# Nanobody design against a phosphotransferase EIIB protein

The target is a phosphotransferase system EIIB component type 2/3 domain-containing protein from Bacillota.

Target sequence: MNRKPLVLVVCGAGTLTSVIASQGVEQGLKKRGITDVEIKVGRLDDIGRYADRITVLVASMNIRQKYDFPVINAISFLTGDEDGQERVVDKVADILKNK

Starting nanobody, numbered sequentially along the chain: EVQLVESGGGLVQAGGSLRLSCAASGFTSSNSVMGWYRQAPGKQRVVVASIIVKGKGFYPDSVKGRFTISRDNAKNTVYLQMNSLKPEDTAVYYCAKDIIRGGYLEQHWGQGTQVTVSS

Predicted starting complex, target first:
């Protein structure tokens, strides 16, 4: 029936950066009224396993592999670049609205 | 070379508080994140707090509201204030620094400090 779109946040489960990026994206989407979304933290290995479910991949590092879904660099959450953070969340929100 | 030295661990009764410190030396960049992991006996090491250079802290639900991470950039030191401690918080606490260089994650760890919470 209705499955939630998946935002996969990659930096390796259990790393300091994954907590930052996933919470930042979740909070930013909530501020834009987007809560019907699944946000998961994963490892690089998980990208292949979830490939048919991923709506958008959010990464706090460079991703060299090309995929059939959008890949958004979220390093601005690690640096504290607030304008960059807003741009990341806007890109994710746009993708979620247009699916 | 990045070096991390933890201090402030010890034995405390349930409901009590401890403040951990982590003095860092070596590389500093806007791409670096510091924080705390803990590892209970027989369990995997897990994140309990992260902090970016600008000072914003991030926490998993298990400690949110009880733990507060902060940093003093002048002293190159990160702190973990742990309040309302529970026996479940008993673990070795590791200071850590994650640096992203050239698209790769470099992780640096301290030697750990023991926190024991007695009932």

Every structure and every effect on binding here is a computed prediction, not a measurement.

## CDR2 and the target's helical face

Problem 1. With p.Ser50Leu + p.Ile52Leu, does the binder hold the target any differently?

Solution. Yes, it is predicted to lose hold, so the starting sequence remains the working design. Binder Ser50 hydrogen-bonds to the backbone of target Leu16, while binder Ile52 rests on target Ile20 and Leu78. A leucine side chain cannot make that bond, a possible cause, though the variant has no reliable pose to inspect.

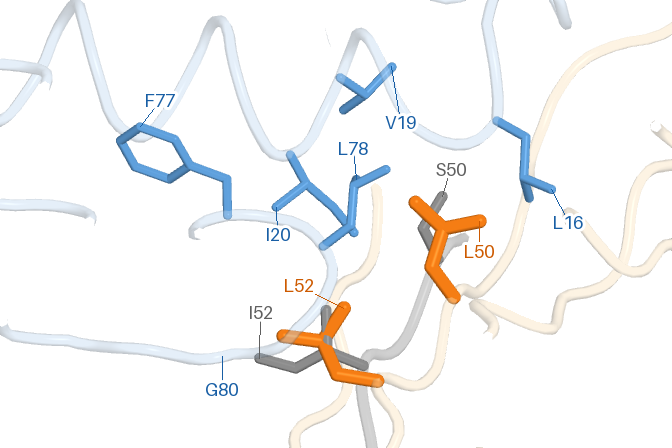
The p.Ser50Leu + p.Ile52Leu swaps, old side chains gray and new ones orange, with target Leu16, Ile20 and Leu78 in blue. These views use one predicted model apiece and draw its polar contacts as dashes; the text counts only contacts that most of the models share.

Problem 2. What does p.Ile52Tyr + p.Tyr104Asp + p.Gln107Asp do to affinity?

Solution. It lowers predicted affinity and is dropped. Binder Tyr104 originally lies against target Arg64 and hydrogen-bonds to it, while binder Gln107 grazes target Thr15. The new contacts are uncertain, but losing one aromatic ring or crowding another into position 52 could be costly.

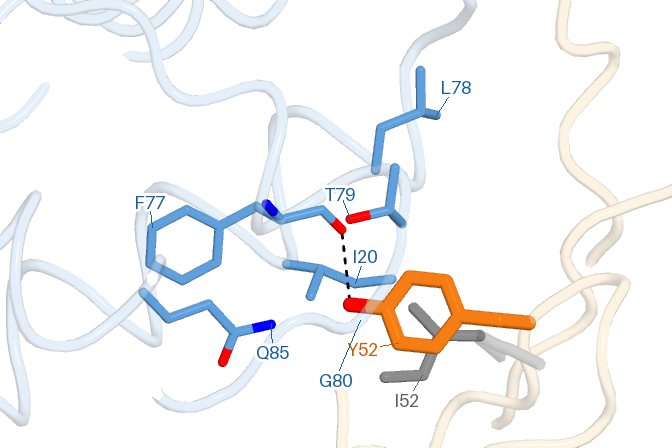
The p.Ile52Tyr swap near target Ile20, Phe77 and Leu78.

Problem 3. Would a p.Gly35Ser + p.Ile100Leu variant lose grip?

Solution. Yes, its modelled grip loosens, and neither swap stays. Binder Gly35 just reaches target Leu16, and binder Ile100 leans on target Leu78. No dependable pose emerges, so one or both sites may be sensitive to small changes in shape.

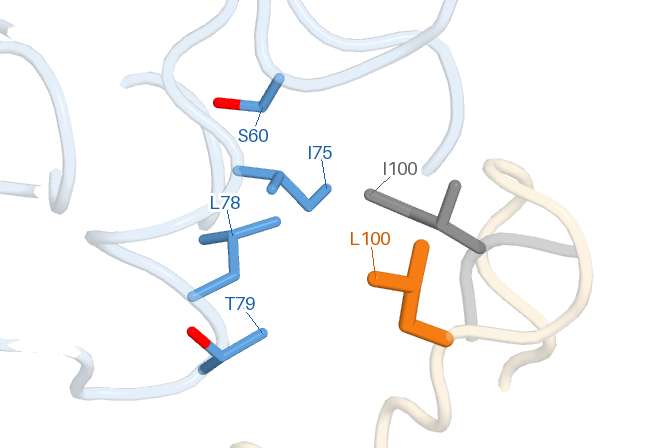
The p.Ile100Leu swap near target Ile75 and Leu78.

## Around target Leu16 and Ile20

Problem 4. Is binding preserved, improved or reduced following p.Asn31Tyr + p.Phe58Trp + p.Asp98Leu?

Solution. Predicted binding is reduced, and the working design stands. Binder Asn31 brushes target Thr79, binder Phe58 covers target Ile20 and Gln23, and binder Asp98 hydrogen-bonds to target Leu16's backbone. Larger rings or the lost bond might matter, but the variant's placement is too uncertain to tell.

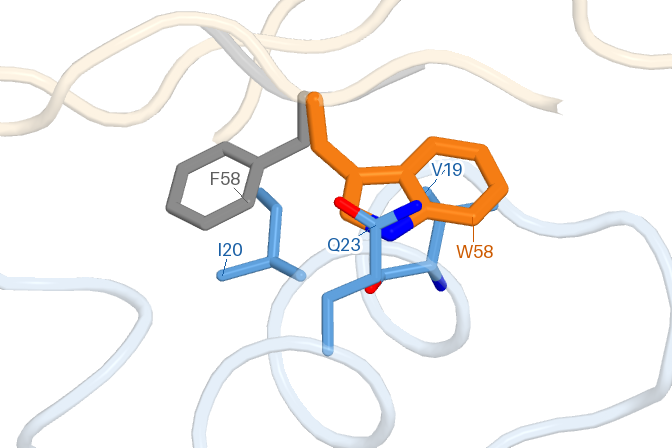
The p.Phe58Trp swap, overlaid on the earlier pose, with target Val19, Ile20 and Gln23.

Problem 5. Briefly: p.Ser50Asp + p.Ile100Val and binding?

Solution. The pair impairs predicted binding and is discarded, with no trustworthy pose. Aspartate may bury a charge beside the nonpolar target Leu16 and Ile20, while valine offers target Leu78 less surface than isoleucine does.

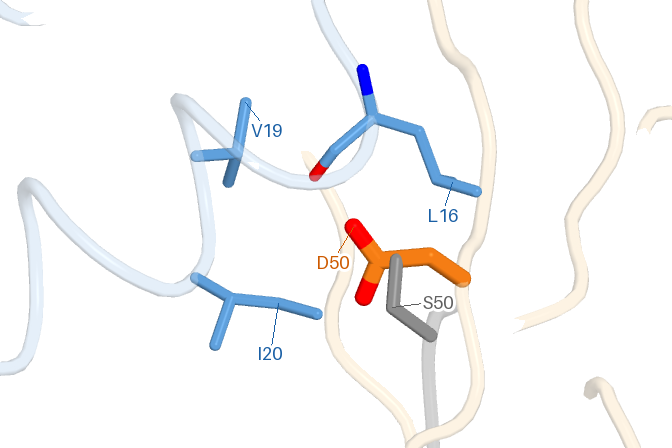
The p.Ser50Asp swap beside target Leu16, Val19 and Ile20.

Problem 6. Does p.Gly35Arg + p.Asp98Gln + p.Leu105Glu change the binder's hold?

Solution. Yes, the computed hold weakens, and nothing is kept. Binder positions 35 and 98 border target Leu16, and binder Leu105 meets target Thr15. Two new charges probably suit this uncharged patch poorly, although the resulting contacts are unresolved.

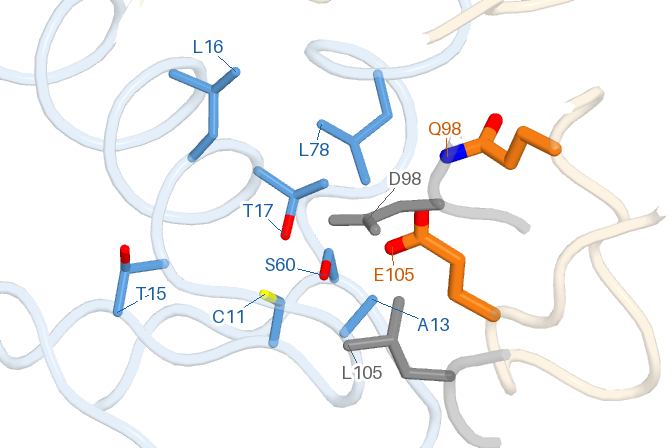
The p.Asp98Gln + p.Leu105Glu swaps around target Thr15, Leu16 and Thr17.

Problem 7. What happens to affinity with p.Val33Phe + p.Ser50Ile + p.Ile100Leu?

Solution. Expected affinity falls, so the swaps are set aside. Binder Val33 nestles among target Leu16, Thr17, Ile20 and Leu78. Phenylalanine may overfill that space, and Ile50 lacks serine's hydrogen-bonding hydroxyl. Without a credible pose, neither explanation can be checked.

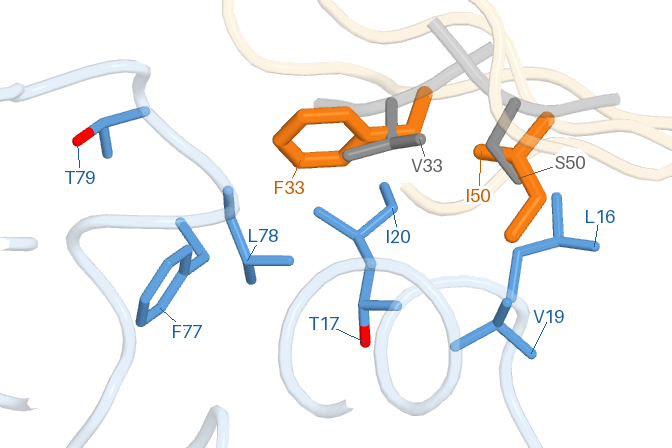
The p.Val33Phe + p.Ser50Ile swaps facing target Leu16, Ile20 and Leu78.

Problem 8. Would p.Phe58Leu + p.Asp98Asn loosen the grip?

Solution. Yes, a looser grip is predicted, and the pair is dropped. Leucine may cover target Ile20 and Gln23 less well than a flat ring, and asparagine changes the hydrogen-bonding options beside target Leu16. How this variant would sit is unclear.

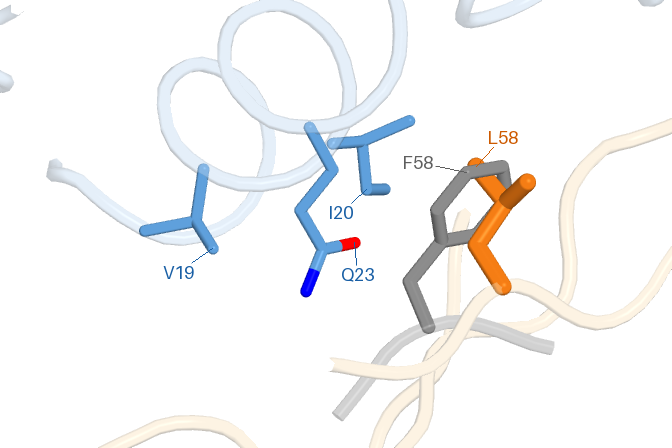
The p.Phe58Leu swap near target Ile20 and Gln23.

Problem 9. Does p.Val33Ser + p.Gly35Asn + p.Tyr59Phe preserve, improve or reduce binding?

Solution. It reduces modelled binding and is not adopted. Binder Tyr59 bonds to target Gln23 through its backbone, which phenylalanine shares. Added polarity around target Leu16 therefore seems the likelier cause, though no firm pose supports this.

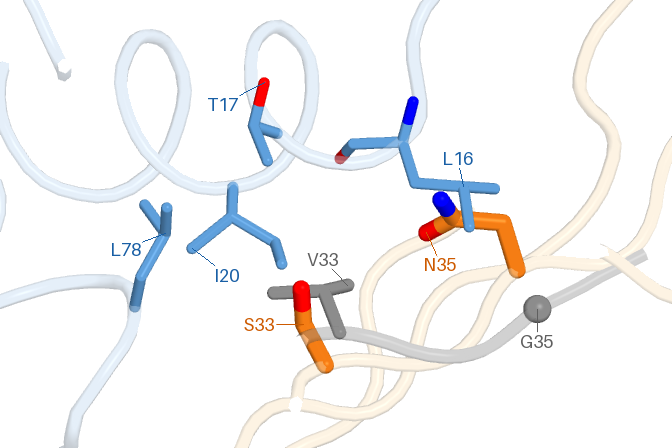
The p.Val33Ser + p.Gly35Asn swaps, overlaid on the earlier pose, with target Leu16, Thr17 and Ile20.

Problem 10. In short: p.Asp98Phe and binding?

Solution. It impairs computed binding, so Asp98 stays. This swap alone removes the side chain that bonds to target Leu16's backbone and leaves the binder without a convincing placement. The rigid ring may also be too large for the site.

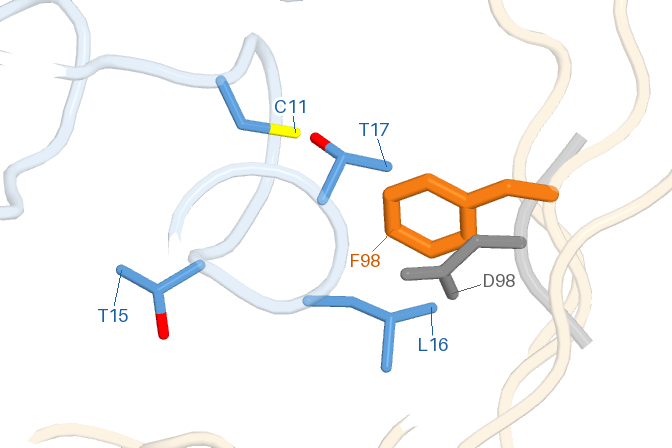
The p.Asp98Phe swap beside target Thr15, Leu16 and Thr17.

Problem 11. If we swap in p.Val33Ala + p.Ser50Trp + p.Tyr104Phe, is the hold any different?

Solution. Yes, it is predicted to slip, and the working design is unchanged. Alanine offers target Leu16 and Ile20 less surface, tryptophan may crowd them, and phenylalanine has no hydroxyl for target Arg64. These remain inferences, since the new arrangement is uncertain.

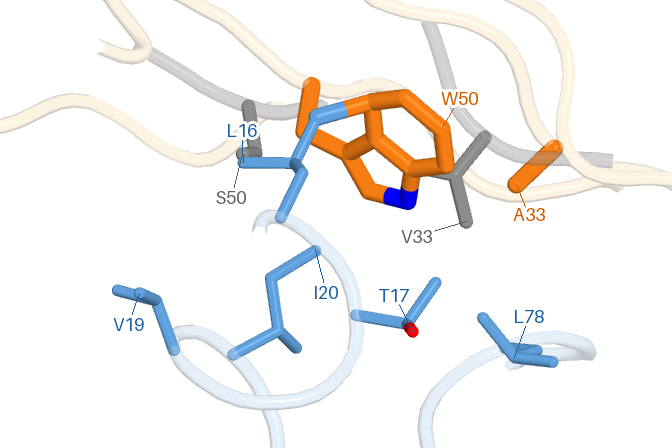
The p.Val33Ala + p.Ser50Trp swaps near target Leu16, Ile20 and Leu78.

## The edge at target Gln23

Problem 12. What does p.Tyr59Phe alone do to affinity?

Solution. It leaves predicted affinity about the same and is not carried forward. The backbone bond to target Gln23 survives, suggesting that the hydroxyl is dispensable and that step 9 suffers from its other swaps. Binder Asp98 gains contact with target Thr17, while binder Tyr37 loses its bond to target Gly14.

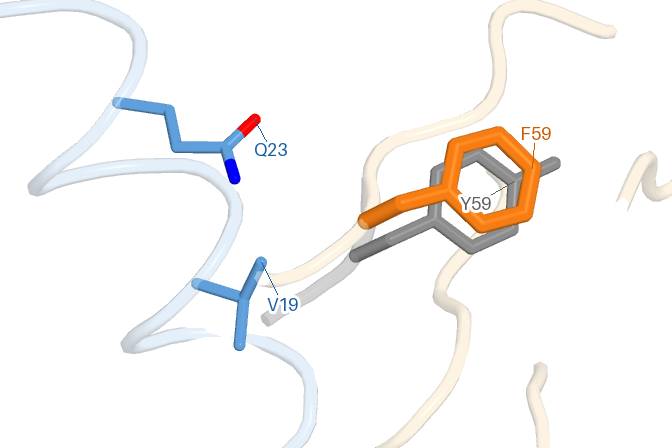
The p.Tyr59Phe swap near target Val19 and Gln23.

Problem 13. Would a binder carrying p.Val33Gln + p.Tyr59Ser lose grip?

Solution. Yes, its expected grip weakens, and both swaps are dropped. No reliable contacts are available, but serine could still make the backbone bond. That casts suspicion on the longer, polar glutamine among target Leu16, Ile20 and Leu78.

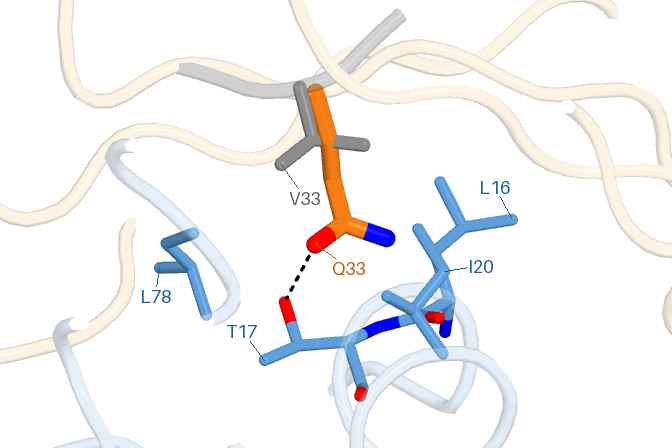
The p.Val33Gln swap among target Leu16, Thr17, Ile20 and Leu78.

## CDR3 and the rim of CDR2

Problem 14. Is binding preserved, improved or reduced following p.Asp98Ile + p.Ile99Leu?

Solution. Predicted binding is improved, and both swaps enter the working design. Position 98 gives up its hydrogen bond and now fits against target Ala13, Leu16 and Thr17. Binder Leu105 gains contact with target Ala13, Thr17 and Leu78, although binder Tyr37 loses its bond to target Gly14.

Better packing plausibly outweighs the lost bonds. Shape seems to matter too, since the nonpolar phenylalanine and leucine at 98 appear in less favored variants. Position 99 has no steady target contact before or after, but may contribute indirectly.

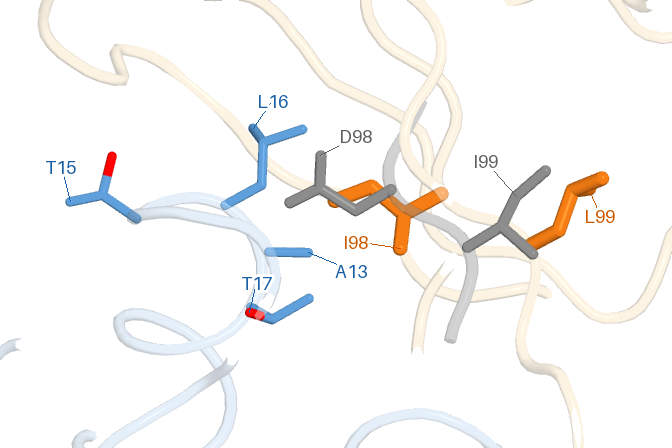
The p.Asp98Ile + p.Ile99Leu swaps with target Ala13, Leu16 and Thr17.

Problem 15. Briefly: p.Ile52Asn and binding?

Solution. It improves modelled binding and is kept. Asn52 lets go of target Ile20 but still touches target Leu78. Neighboring binder Val53 gains a backbone-to-backbone hydrogen bond with target Leu78 and contact with target Thr79, while binder Lys54 loses its bond to target Gly80. The smaller, polar residue may let CDR2 settle against the target's backbone.

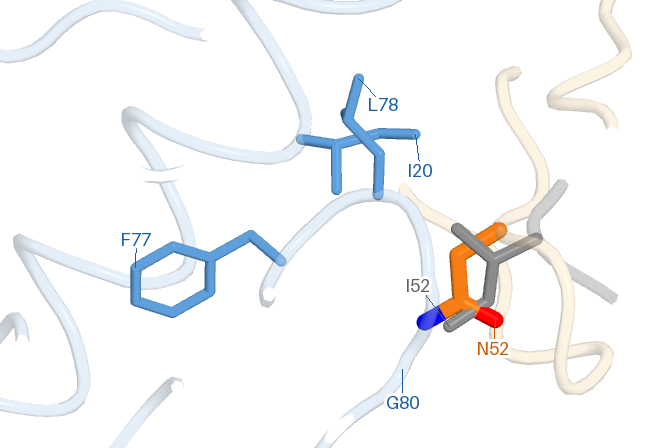
The p.Ile52Asn swap near target Ile20, Leu78 and Gly80.

Problem 16. With p.Tyr59Leu + p.Ile98Trp + p.Gly103Trp, does the binder hold on differently?

Solution. Yes, its predicted hold is far weaker, and the swaps are rejected. Binder Ile98 already adjoins target Ala13, Leu16 and Thr17, and binder Gly103 skims target Met61 and Asn62. Tryptophan could crowd either site, though no dependable pose shows which.

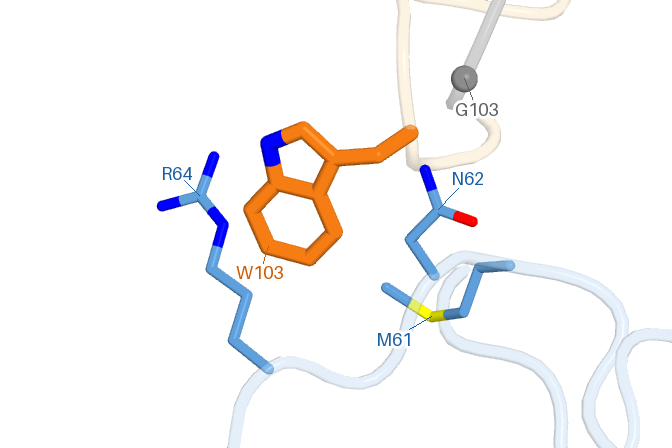
The p.Gly103Trp swap, overlaid on the earlier pose, with target Met61, Asn62 and Arg64.

Problem 17. What does p.Ile98Ala + p.Gly102Gln + p.Gln107Arg do to affinity?

Solution. It raises predicted affinity, and all three swaps join the working design. Where binder Gln107 only brushes target Ala13 and Gly14, arginine lies against Ala13 and hydrogen-bonds to its backbone. Binder Ala98 retains only faint contacts, and position 102 still has no steady partner.

Binder Tyr37 gains a bond to target Thr15 and binder Leu105 reaches target Gly12, while binder Val47 leaves target Leu16. Alanine may make room for arginine, but no swap can be credited alone.

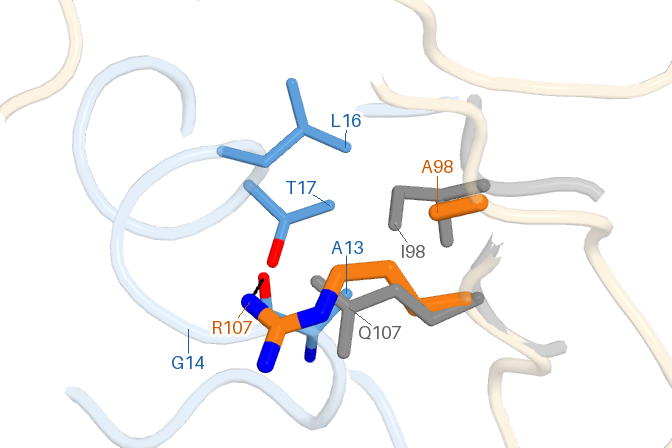
The p.Ile98Ala + p.Gln107Arg swaps beside target Ala13, Gly14 and Leu16.

Problem 18. Would p.Val53Ile + p.Arg107Glu cost the binder its grip?

Solution. Yes, the computed grip loosens greatly, and neither swap stays. Ile53 still touches target Thr79 but lacks the backbone bond to target Leu78. Glu107 trades target Ala13 for contact with target Gly14 and Leu16 and bonds to the backbones of Thr15 and Leu16.

Elsewhere, binder Gly103 loses its backbone bond with target Asn62, and binder Ser50 its packing against target Leu16. The gains, including binder Val47 meeting target Leu16 and Val19, apparently cannot offset these losses.

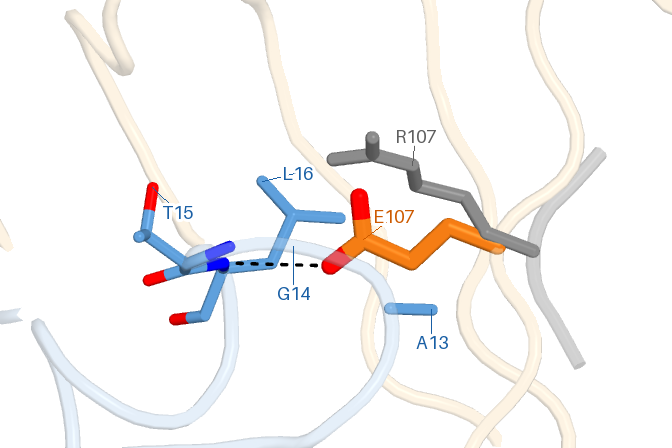
The p.Arg107Glu swap beside target Ala13, Gly14, Thr15 and Leu16.

## The whole interface

The best design comes from step 17 and is predicted to bind far better than the start. It carries p.Ile52Asn + p.Asp98Ala + p.Ile99Leu + p.Gly102Gln + p.Gln107Arg.

Final sequence: EVQLVESGGGLVQAGGSLRLSCAASGFTSSNSVMGWYRQAPGKQRVVVASINVKGKGFYPDSVKGRFTISRDNAKNTVYLQMNSLKPEDTAVYYCAKALIRQGYLERHWGQGTQVTVSS

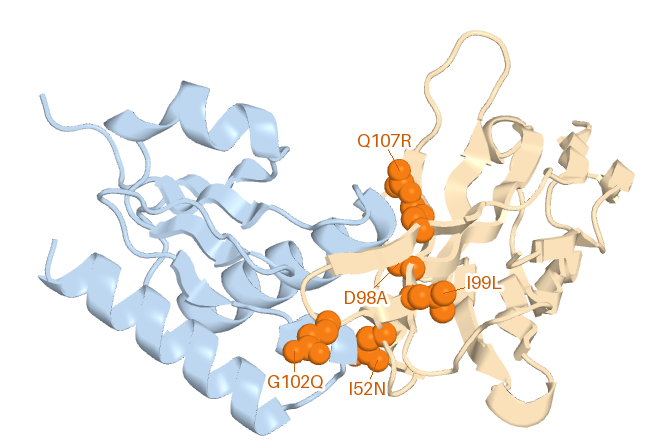
The final complex, target pale blue and binder pale orange, with side chains that differ from the start as orange spheres.

The predictions favor nonpolar cover for target Leu16, Ile20 and Leu78, supplied by binder Val33, Phe58, Ile100 and Leu105, with the hydroxyls of binder Tyr37 and Ser50 bonding to Leu16's backbone. Around this core, the backbones of binder Val53, Tyr59 and Gly103 bond to target Leu78, Gln23 and Asn62, respectively.

They also favor a compact, polar asparagine at binder position 52, the only improvement isolated by a single swap, and a small residue at 98 alongside arginine at 107. They disfavor aromatic bulk at 98 and, on evidence from combined swaps only, replacing Val33 or Phe58, enlarging Gly35 or Ser50, and placing an acidic side chain at 107.